# Fitting a nanobody to an HPt domain

A protein surface that mixes oily and charged side chains poses a chemical problem: a binder must cover the nonpolar groups without stranding the polar ones away from water. The target here, an HPt domain-containing protein from a Planctomycetota bacterium, offers such a surface, built mostly from helices. All structures and binding outcomes below are predictions from modeled interfaces, not measurements.

Target sequence: MTPLASGHPSEELRMNWSPETLAKPDTSTLEEIFDLKDEGDKEVLRELYQQLLEDGPLHVGELVHAMQKGELDEVDRISHRLKSSFGNLGFVAASALCNEIMRSARAGELDEAEEFVQHLEEAGEALVRGIATFLTTL

Starting nanobody (VHH): EVQLVESGGGLVQAGESLRLSCAASGSTFDIFLMGWYRQPPGKQREGVAAISDDGRLFYAESVKGRFAISKANAKNTVYLQMNSLRPEDTAVYYCKVLHDGKTYWGQGTQVTVSS

Modelled complex:
């Protein structure tokens, strides 16, 4: 258990860090961003999802590597990138987890940051499946 | 939180060019996607072109090879170079920005292409 400020949303979000929760796309968020009936928007979304499918595992690997070496500026940079990719593509829980990695890295809370990075790494296969599954519906 | 200022629309003849600009200001840190949509007279709004924060470019099939989207990162500004314009390109053109899971739209600028 990683200590955080009392009443901090991170404690509740960490209880929701299961691979199943992290890999669940929020279609209502996507529909606010993209018109899923417009072929142009569908093509954009397919390409962005395909890019995340290809690059996401590489970025998670880089994040794990940076965390192992204690390179907190790199942890911040990579988790910020992943937070944006996940959040804008409807993976709200995964984005929130990346935000906690950023916050803990900036605070110098190494044990906490490492724990969050491990949760993301452990969800990798579920995230790949979630991204790939949604992509087939486009 | 994000304000968009569009410019560059107007009336031109078929075959001519126009360049649209859209400058984003306000809370513009980490804009994920910027793009252009258009609404032809009496039709639904449709996507035209977009550029992601890592520079990937997207185009509707009807404009490929004629339109070019680009971005000036230091200014948070997106441009649409529209070449070889046709009467069917006549529409109100809207800038769209995706930032922090939310979309922001400009007011639109009219492009009219006469034959």

Residues are numbered sequentially along each chain, not by an antibody scheme. Each variant is made from, and compared with, the best design so far, called the working design.

## 1. L33V

Binder Leu33, in CDR1, rests against target Phe34. L33V may render the binder far less potent than the working design. The model finds no reliable placement for the variant, so its contacts are unknown. Valine is shorter and branches next to the backbone, and it may fit this spot poorly. The edit is dropped.

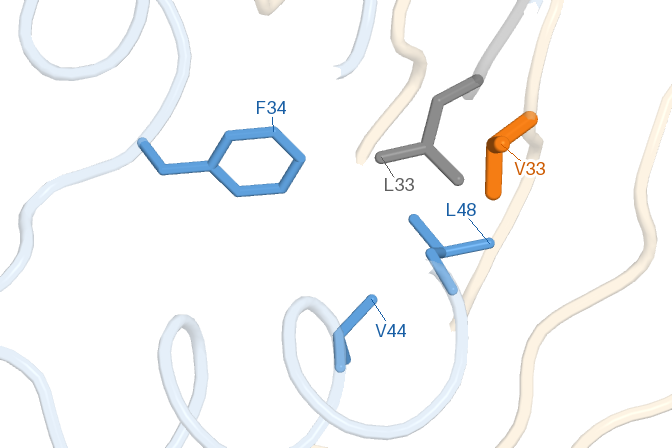
L33V near target Phe34, Val44 and Leu48, with the old side chain gray, the new one orange and target residues blue. Each close-up shows one of several predicted models, with close polar atoms joined by dashes; the text counts only contacts that most of the models share.

## 2. L33G/R56Q

Along with the edit at Leu33, this variant replaces CDR2 Arg56, which forms a salt bridge with target Glu47 and a hydrogen bond with Gln51. It seems from the model to bind much less strongly, and it is discarded. No dependable complex emerges. Glycine removes a hydrophobic side chain and glutamine removes a charge, but their effects cannot be separated.

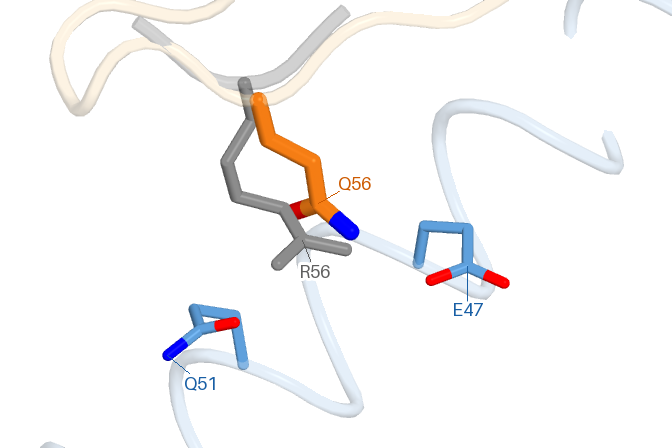
R56Q beside target Glu47 and Gln51, with the variant laid onto the earlier design's pose.

## 3. L33S/D100E

Binder Leu33 becomes a small polar residue, while CDR3 Asp100, paired with target Lys83, grows longer. This variant is predicted to bind far more loosely and is set aside. Its position on the target is uncertain. Since glutamate keeps the negative charge, the loss of leucine is the likelier cause, though that is an inference.

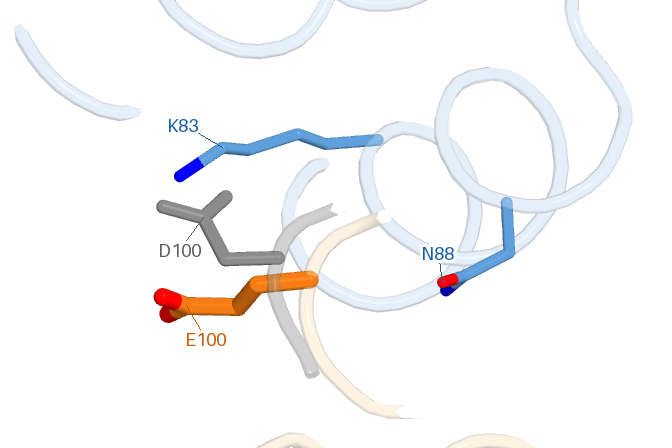
D100E near target Lys83 and Asn88.

## 4. F29L/R56L

Binder Phe29 lies against target His80, and Arg56 engages target Glu47 and Gln51. With leucine at both positions, the binder is expected to bind more readily, and this becomes the working design.

Leu29 makes no lasting contact, Leu56 only grazes target Glu47, Leu48 and Gln51, and binder Asp30 stops packing against His80. These losses do not explain the gain, and neither edit can be credited alone. Evidently the Arg56 salt bridge is dispensable in the model. In the new complex, binder Leu33 sits against target Val44.

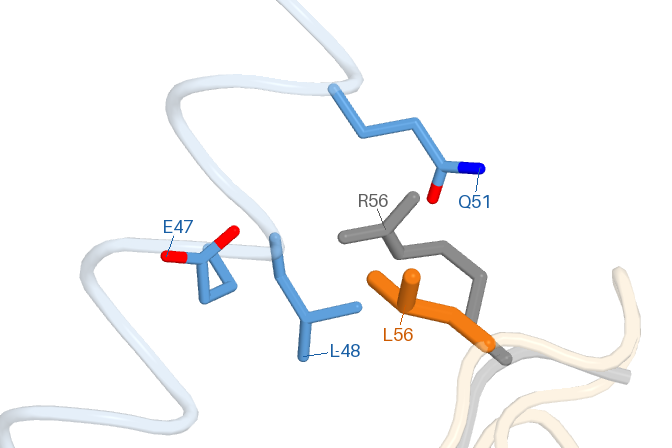
R56L beside target Glu47, Leu48 and Gln51.

## 5. G101A

Binder Gly101, in CDR3, hydrogen-bonds through its backbone to target Asn88. The model reports essentially unaltered binding for G101A. Alanine keeps the bond, which requires no side chain, and the added methyl group appears to be tolerated. The working design retains glycine.

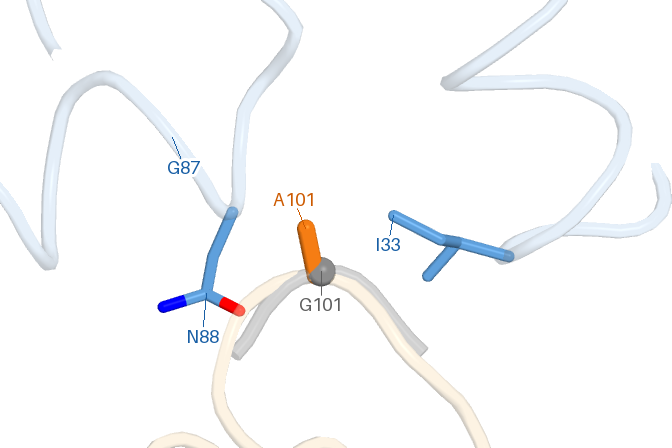
G101A near target Ile33, Gly87 and Asn88.

## 6. L33F/K96R

Binder Leu33 touches target Val44, while CDR3 Lys96 bonds to the backbone of target Ile33 and pairs with Asp41. Together these edits lower predicted affinity sharply, and both are dropped.

The new residues keep the same partners, although binder framework residue Tyr37 no longer packs against target Asp41. Two bulkier side chains may crowd this region, but the contacts give little explanation for so large a loss.

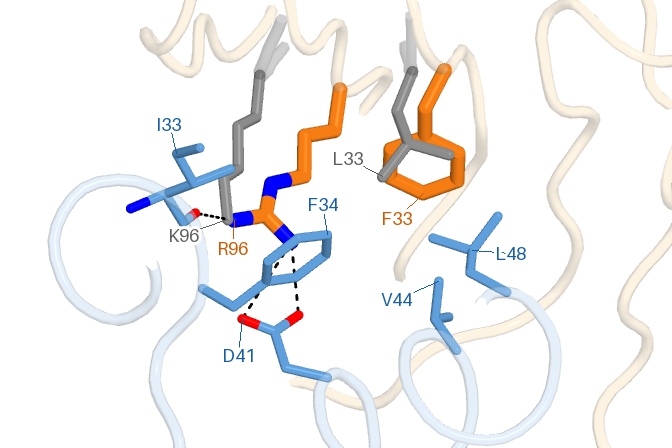
L33F/K96R among target Ile33, Phe34, Asp41, Val44 and Leu48.

## 7. S52R

Binder Ser52, in CDR2, just brushes target Leu48. S52R may leave the binder less potent, so serine stays.

Arginine reaches target Leu48 and forms a salt bridge with Asp55. However, binder Phe32 loses target Leu89, and binder Leu33 loses Val44. The long side chain probably gains its ion pair at the expense of neighboring hydrophobic packing.

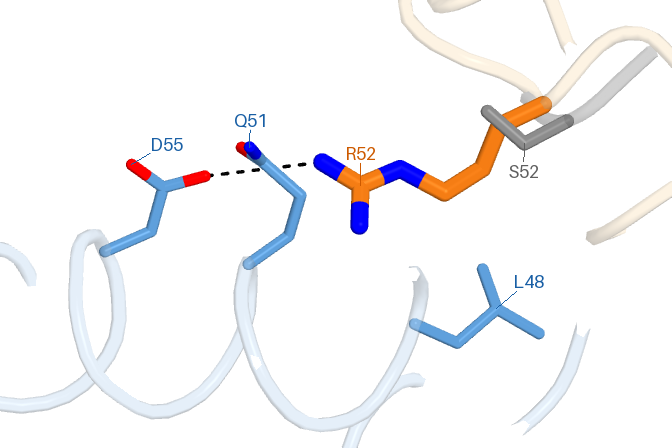
S52R near target Leu48, Gln51 and Asp55.

## 8. L33I

This edit replaces binder Leu33, which contacts target Val44, with its isomer. The variant seems, by prediction, to bind far less strongly and is not kept. The model cannot settle on a bound arrangement. Isoleucine matches leucine in size and is also hydrophobic, so shape is the likely issue. A need for leucine's particular shape would fit the valine, glycine, serine and phenylalanine variants too.

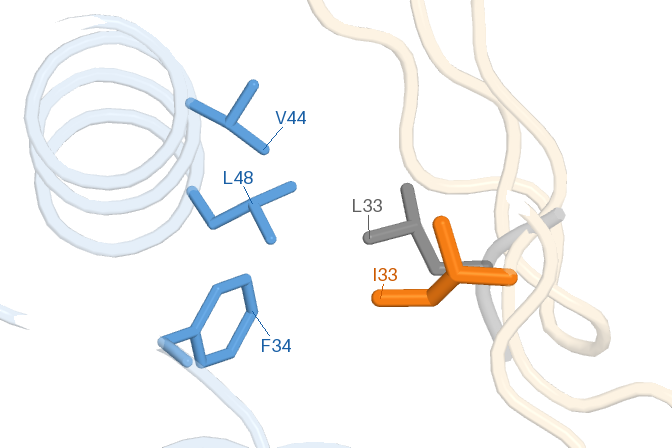
L33I near target Phe34, Val44 and Leu48.

## 9. S52N/L98I

Binder Ser52 makes only glancing contact with target Leu48, while CDR3 Leu98 rests on target Ile33, Phe34 and Asn88. This pair of edits gives tighter predicted binding and enters the working design.

Asn52 hydrogen-bonds to target Gln51, and Ile98 keeps Ile33 and Phe34 while releasing Asn88. Binder Asp54 adds a backbone hydrogen bond to Gln51, Leu56 settles against target Leu48, and Phe58 shifts from target Glu47 toward Glu43. A compact amide plausibly suits the polar edge of the site, but neither edit is tested alone.

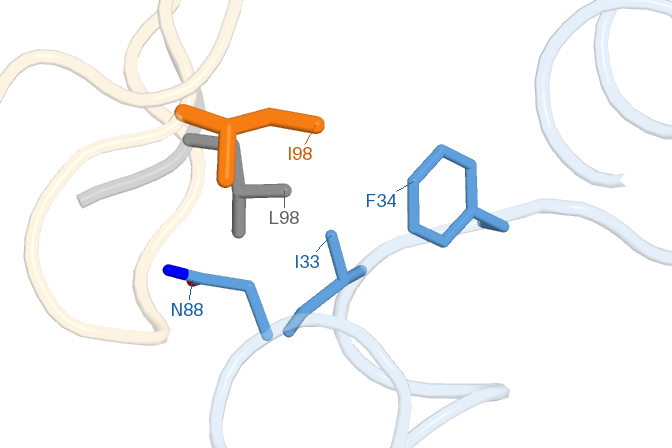
L98I against target Ile33, Phe34 and Asn88.

## 10. F58L

Binder Phe58, in CDR2, covers target Gly40, Glu43 and Val44. With F58L, the binder is expected to bind about as before. Leucine contacts target Val44 and Glu47, which suggests that an aliphatic side chain can stand in for the ring. The working design is unchanged.

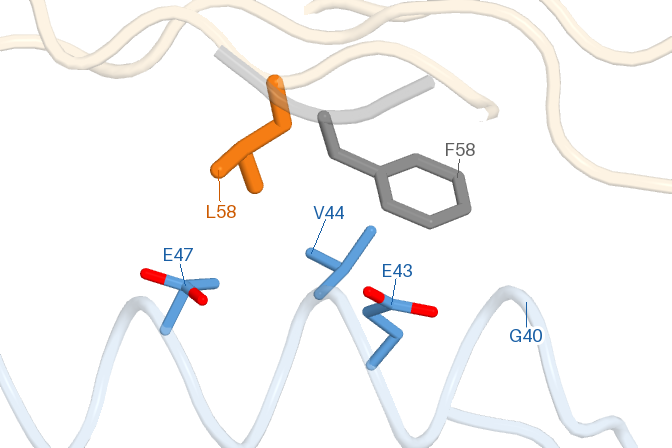
F58L near target Gly40, Glu43, Val44 and Glu47.

## 11. L56Q/F58S

Binder Leu56 lies on target Glu47 and Leu48, and Phe58 on the preceding stretch of helix. The model reports severely impaired binding when both become polar, and the edits are discarded.

Gln56 touches target Gln51, while Ser58 scarcely reaches Glu47. Binder Leu33 also loses target Val44. Uncovering the nonpolar face around Val44 and Leu48 is the likely cost, although each edit's share is unknown.

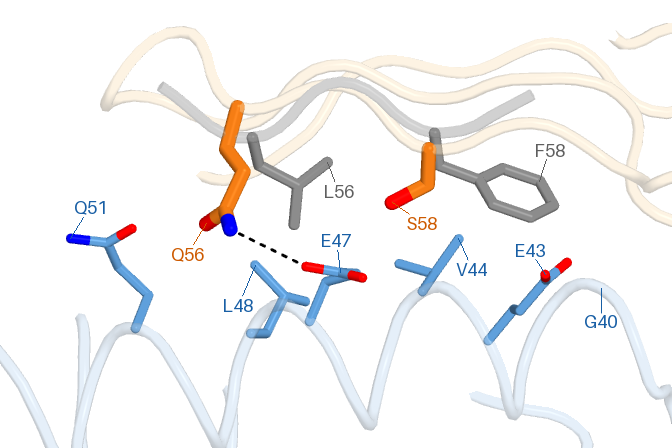
L56Q/F58S along target Gly40, Glu43, Val44, Glu47, Leu48 and Gln51.

## 12. F32L

Binder Phe32, in CDR1, spans target Leu48, Asn88 and Leu89. F32L greatly lowers predicted affinity, so phenylalanine stays. Leucine keeps Leu48 and Asn88 but misses Leu89, and nearby binder contacts rearrange. The larger ring is probably needed to fill the space between these target helices.

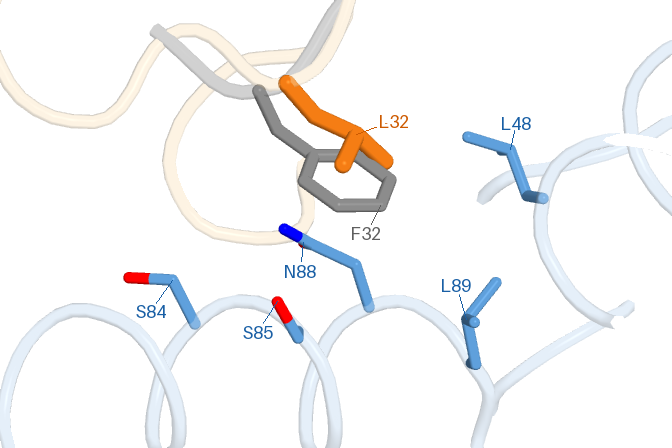
F32L among target Leu48, Ser84, Ser85, Asn88 and Leu89.

## 13. F58I

This edit places a β-branched side chain where binder Phe58 meets target Gly40, Glu43 and Val44. F58I may render the binder more potent, and the variant becomes the working design.

Ile58 lies along target Val44, Glu47 and Leu48. Binder Asn52 gains contact with Leu48 and Leu56 with Gln51, although Leu33 leaves Val44 and Asp54 loses its backbone bond. Neither phenylalanine nor leucine at position 58 packs against Leu48, so isoleucine's shape may better match this helix face.

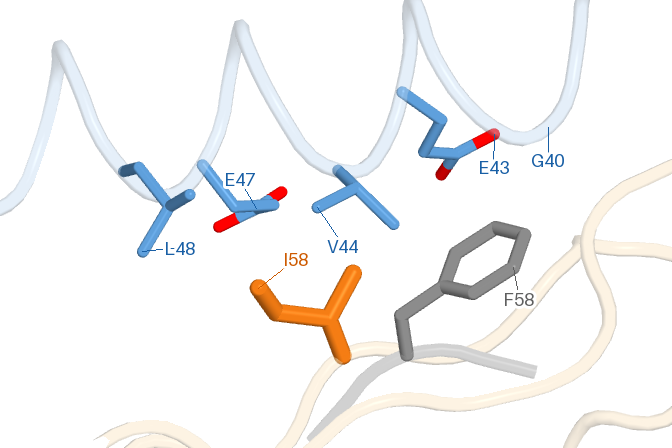
F58I beside target Gly40, Glu43, Val44, Glu47 and Leu48.

## 14. L57T

Binder Leu57, in CDR2, has no persistent partner on the target. It seems that the L57T variant binds about as strongly in the model, and it is not adopted. Threonine also stays clear of the target, which probably explains why its polarity matters little.

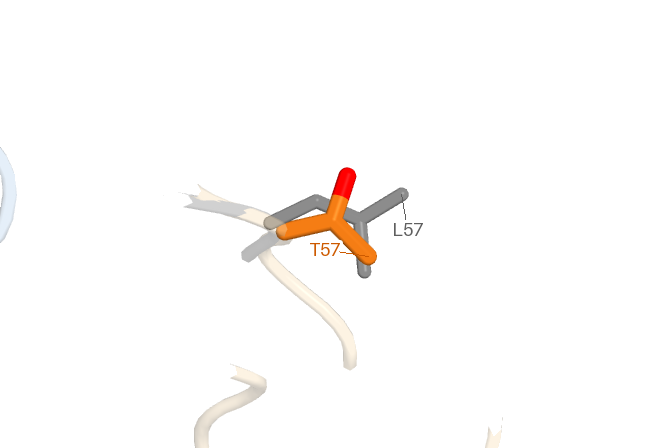
L57T, with no target residue close enough to be drawn.

## 15. D30Y/G101A

Binder Asp30, in CDR1, hydrogen-bonds to target His80, and the Gly101 backbone bonds to target Asn88. This variant is predicted to bind much like the working design, which is retained. Tyr30 packs against His80, perhaps compensating for the lost hydrogen bond, and Ala101 again preserves the backbone interaction.

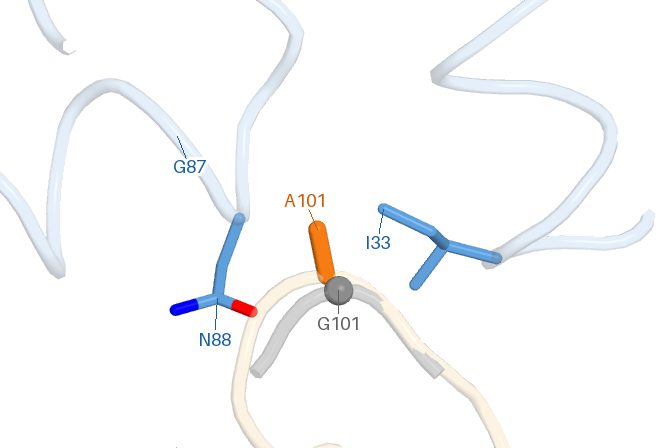
G101A, shown with target Ile33, Gly87 and Asn88.

## 16. N52S/L56R

Both edits restore starting residues. Binder Asn52 touches target Leu48 and bonds to Gln51, while Leu56 rests on target Glu47 and Gln51. The binder is now expected to bind less readily, and the edits are dropped.

Arg56 forms salt bridges with target Glu47 and Glu54, but Ser52 only skims Leu48 and Gln51. Exposed ion pairs compete with water and may not repay the loss of asparagine's close fit. The result supports Asn52 and Leu56 as a pair without ranking them.

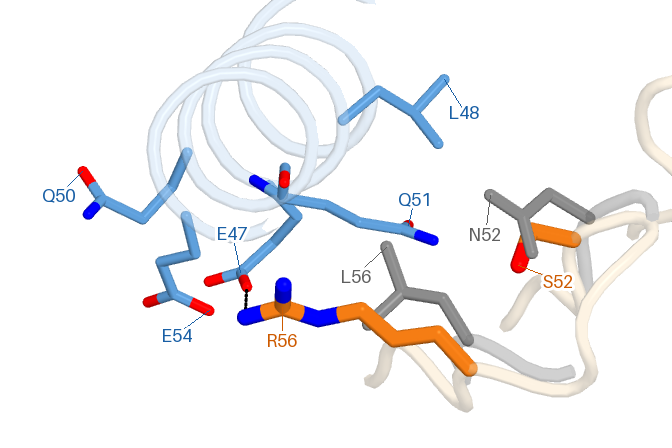
N52S/L56R near target Glu47, Leu48, Gln50, Gln51 and Glu54.

## 17. F32L/N52V

Binder Phe32 contacts target Leu48, Asn88 and Leu89, and Asn52 contacts Leu48 and Gln51. The model reports heavily impaired binding, and the variant is discarded. No trustworthy complex is obtained. F32L alone already carries a large predicted penalty, so the effect of valine, whose side chain cannot hydrogen-bond, remains unclear.

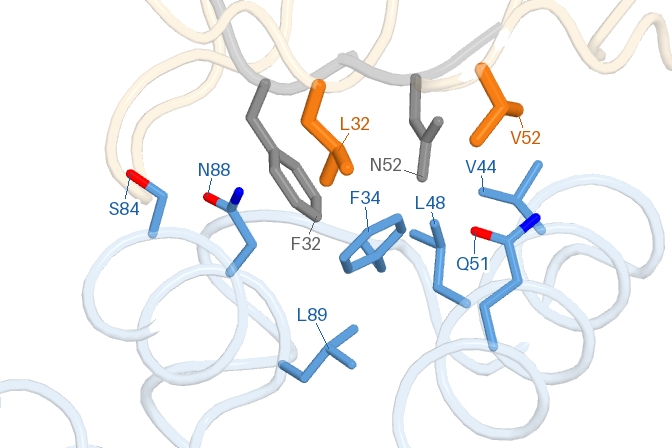
F32L/N52V among target Phe34, Val44, Leu48, Gln51, Ser84, Asn88 and Leu89.

## The resulting design

The best design overall is variant 13, which carries F29L/S52N/R56L/F58I/L98I. Its interface is modeled with confidence, and its predicted binding is far better than that of the starting nanobody.

Final sequence: EVQLVESGGGLVQAGESLRLSCAASGSTLDIFLMGWYRQPPGKQREGVAAINDDGLLIYAESVKGRFAISKANAKNTVYLQMNSLRPEDTAVYYCKVIHDGKTYWGQGTQVTVSS

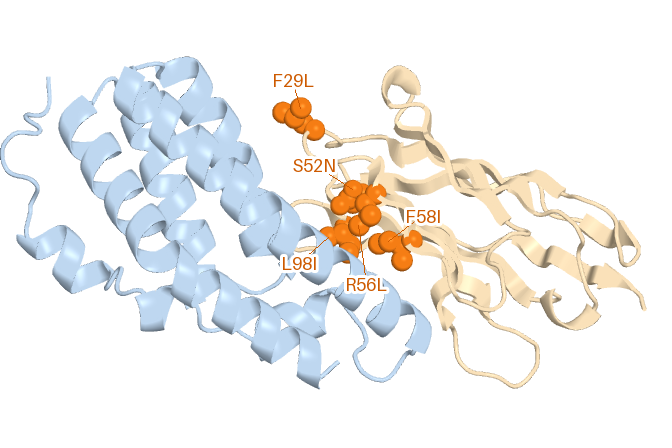
The final complex, with the target pale blue, the binder pale orange and side chains that differ from the start as orange spheres.

## What this target wants

The predictions favor well-shaped hydrophobic cover for target Val44, Leu48 and Leu89. On the binder, that means phenylalanine at 32, leucine at 33 and a nonpolar residue at 58, with isoleucine the best tried. Leu56 extends this cover along the helix, and Ile98 covers target Ile33 and Phe34, though neither is tested in isolation.

Polar contacts border this core. Binder Asn52 bonds to target Gln51, Tyr37 and Lys96 engage target Asp41, Lys96 and Thr103 bond to the target Ile33 backbone, and the Gly101 backbone meets target Asn88. Binder positions 30, 57 and 101 tolerate the substitutions tried.

The predictions argue against shrinking Phe32, replacing Leu33 even with its isomer, or making 56 and 58 polar together. They also discourage arginine at 52 or 56: on this partly acidic surface, close packing appears to count for more than added salt bridges.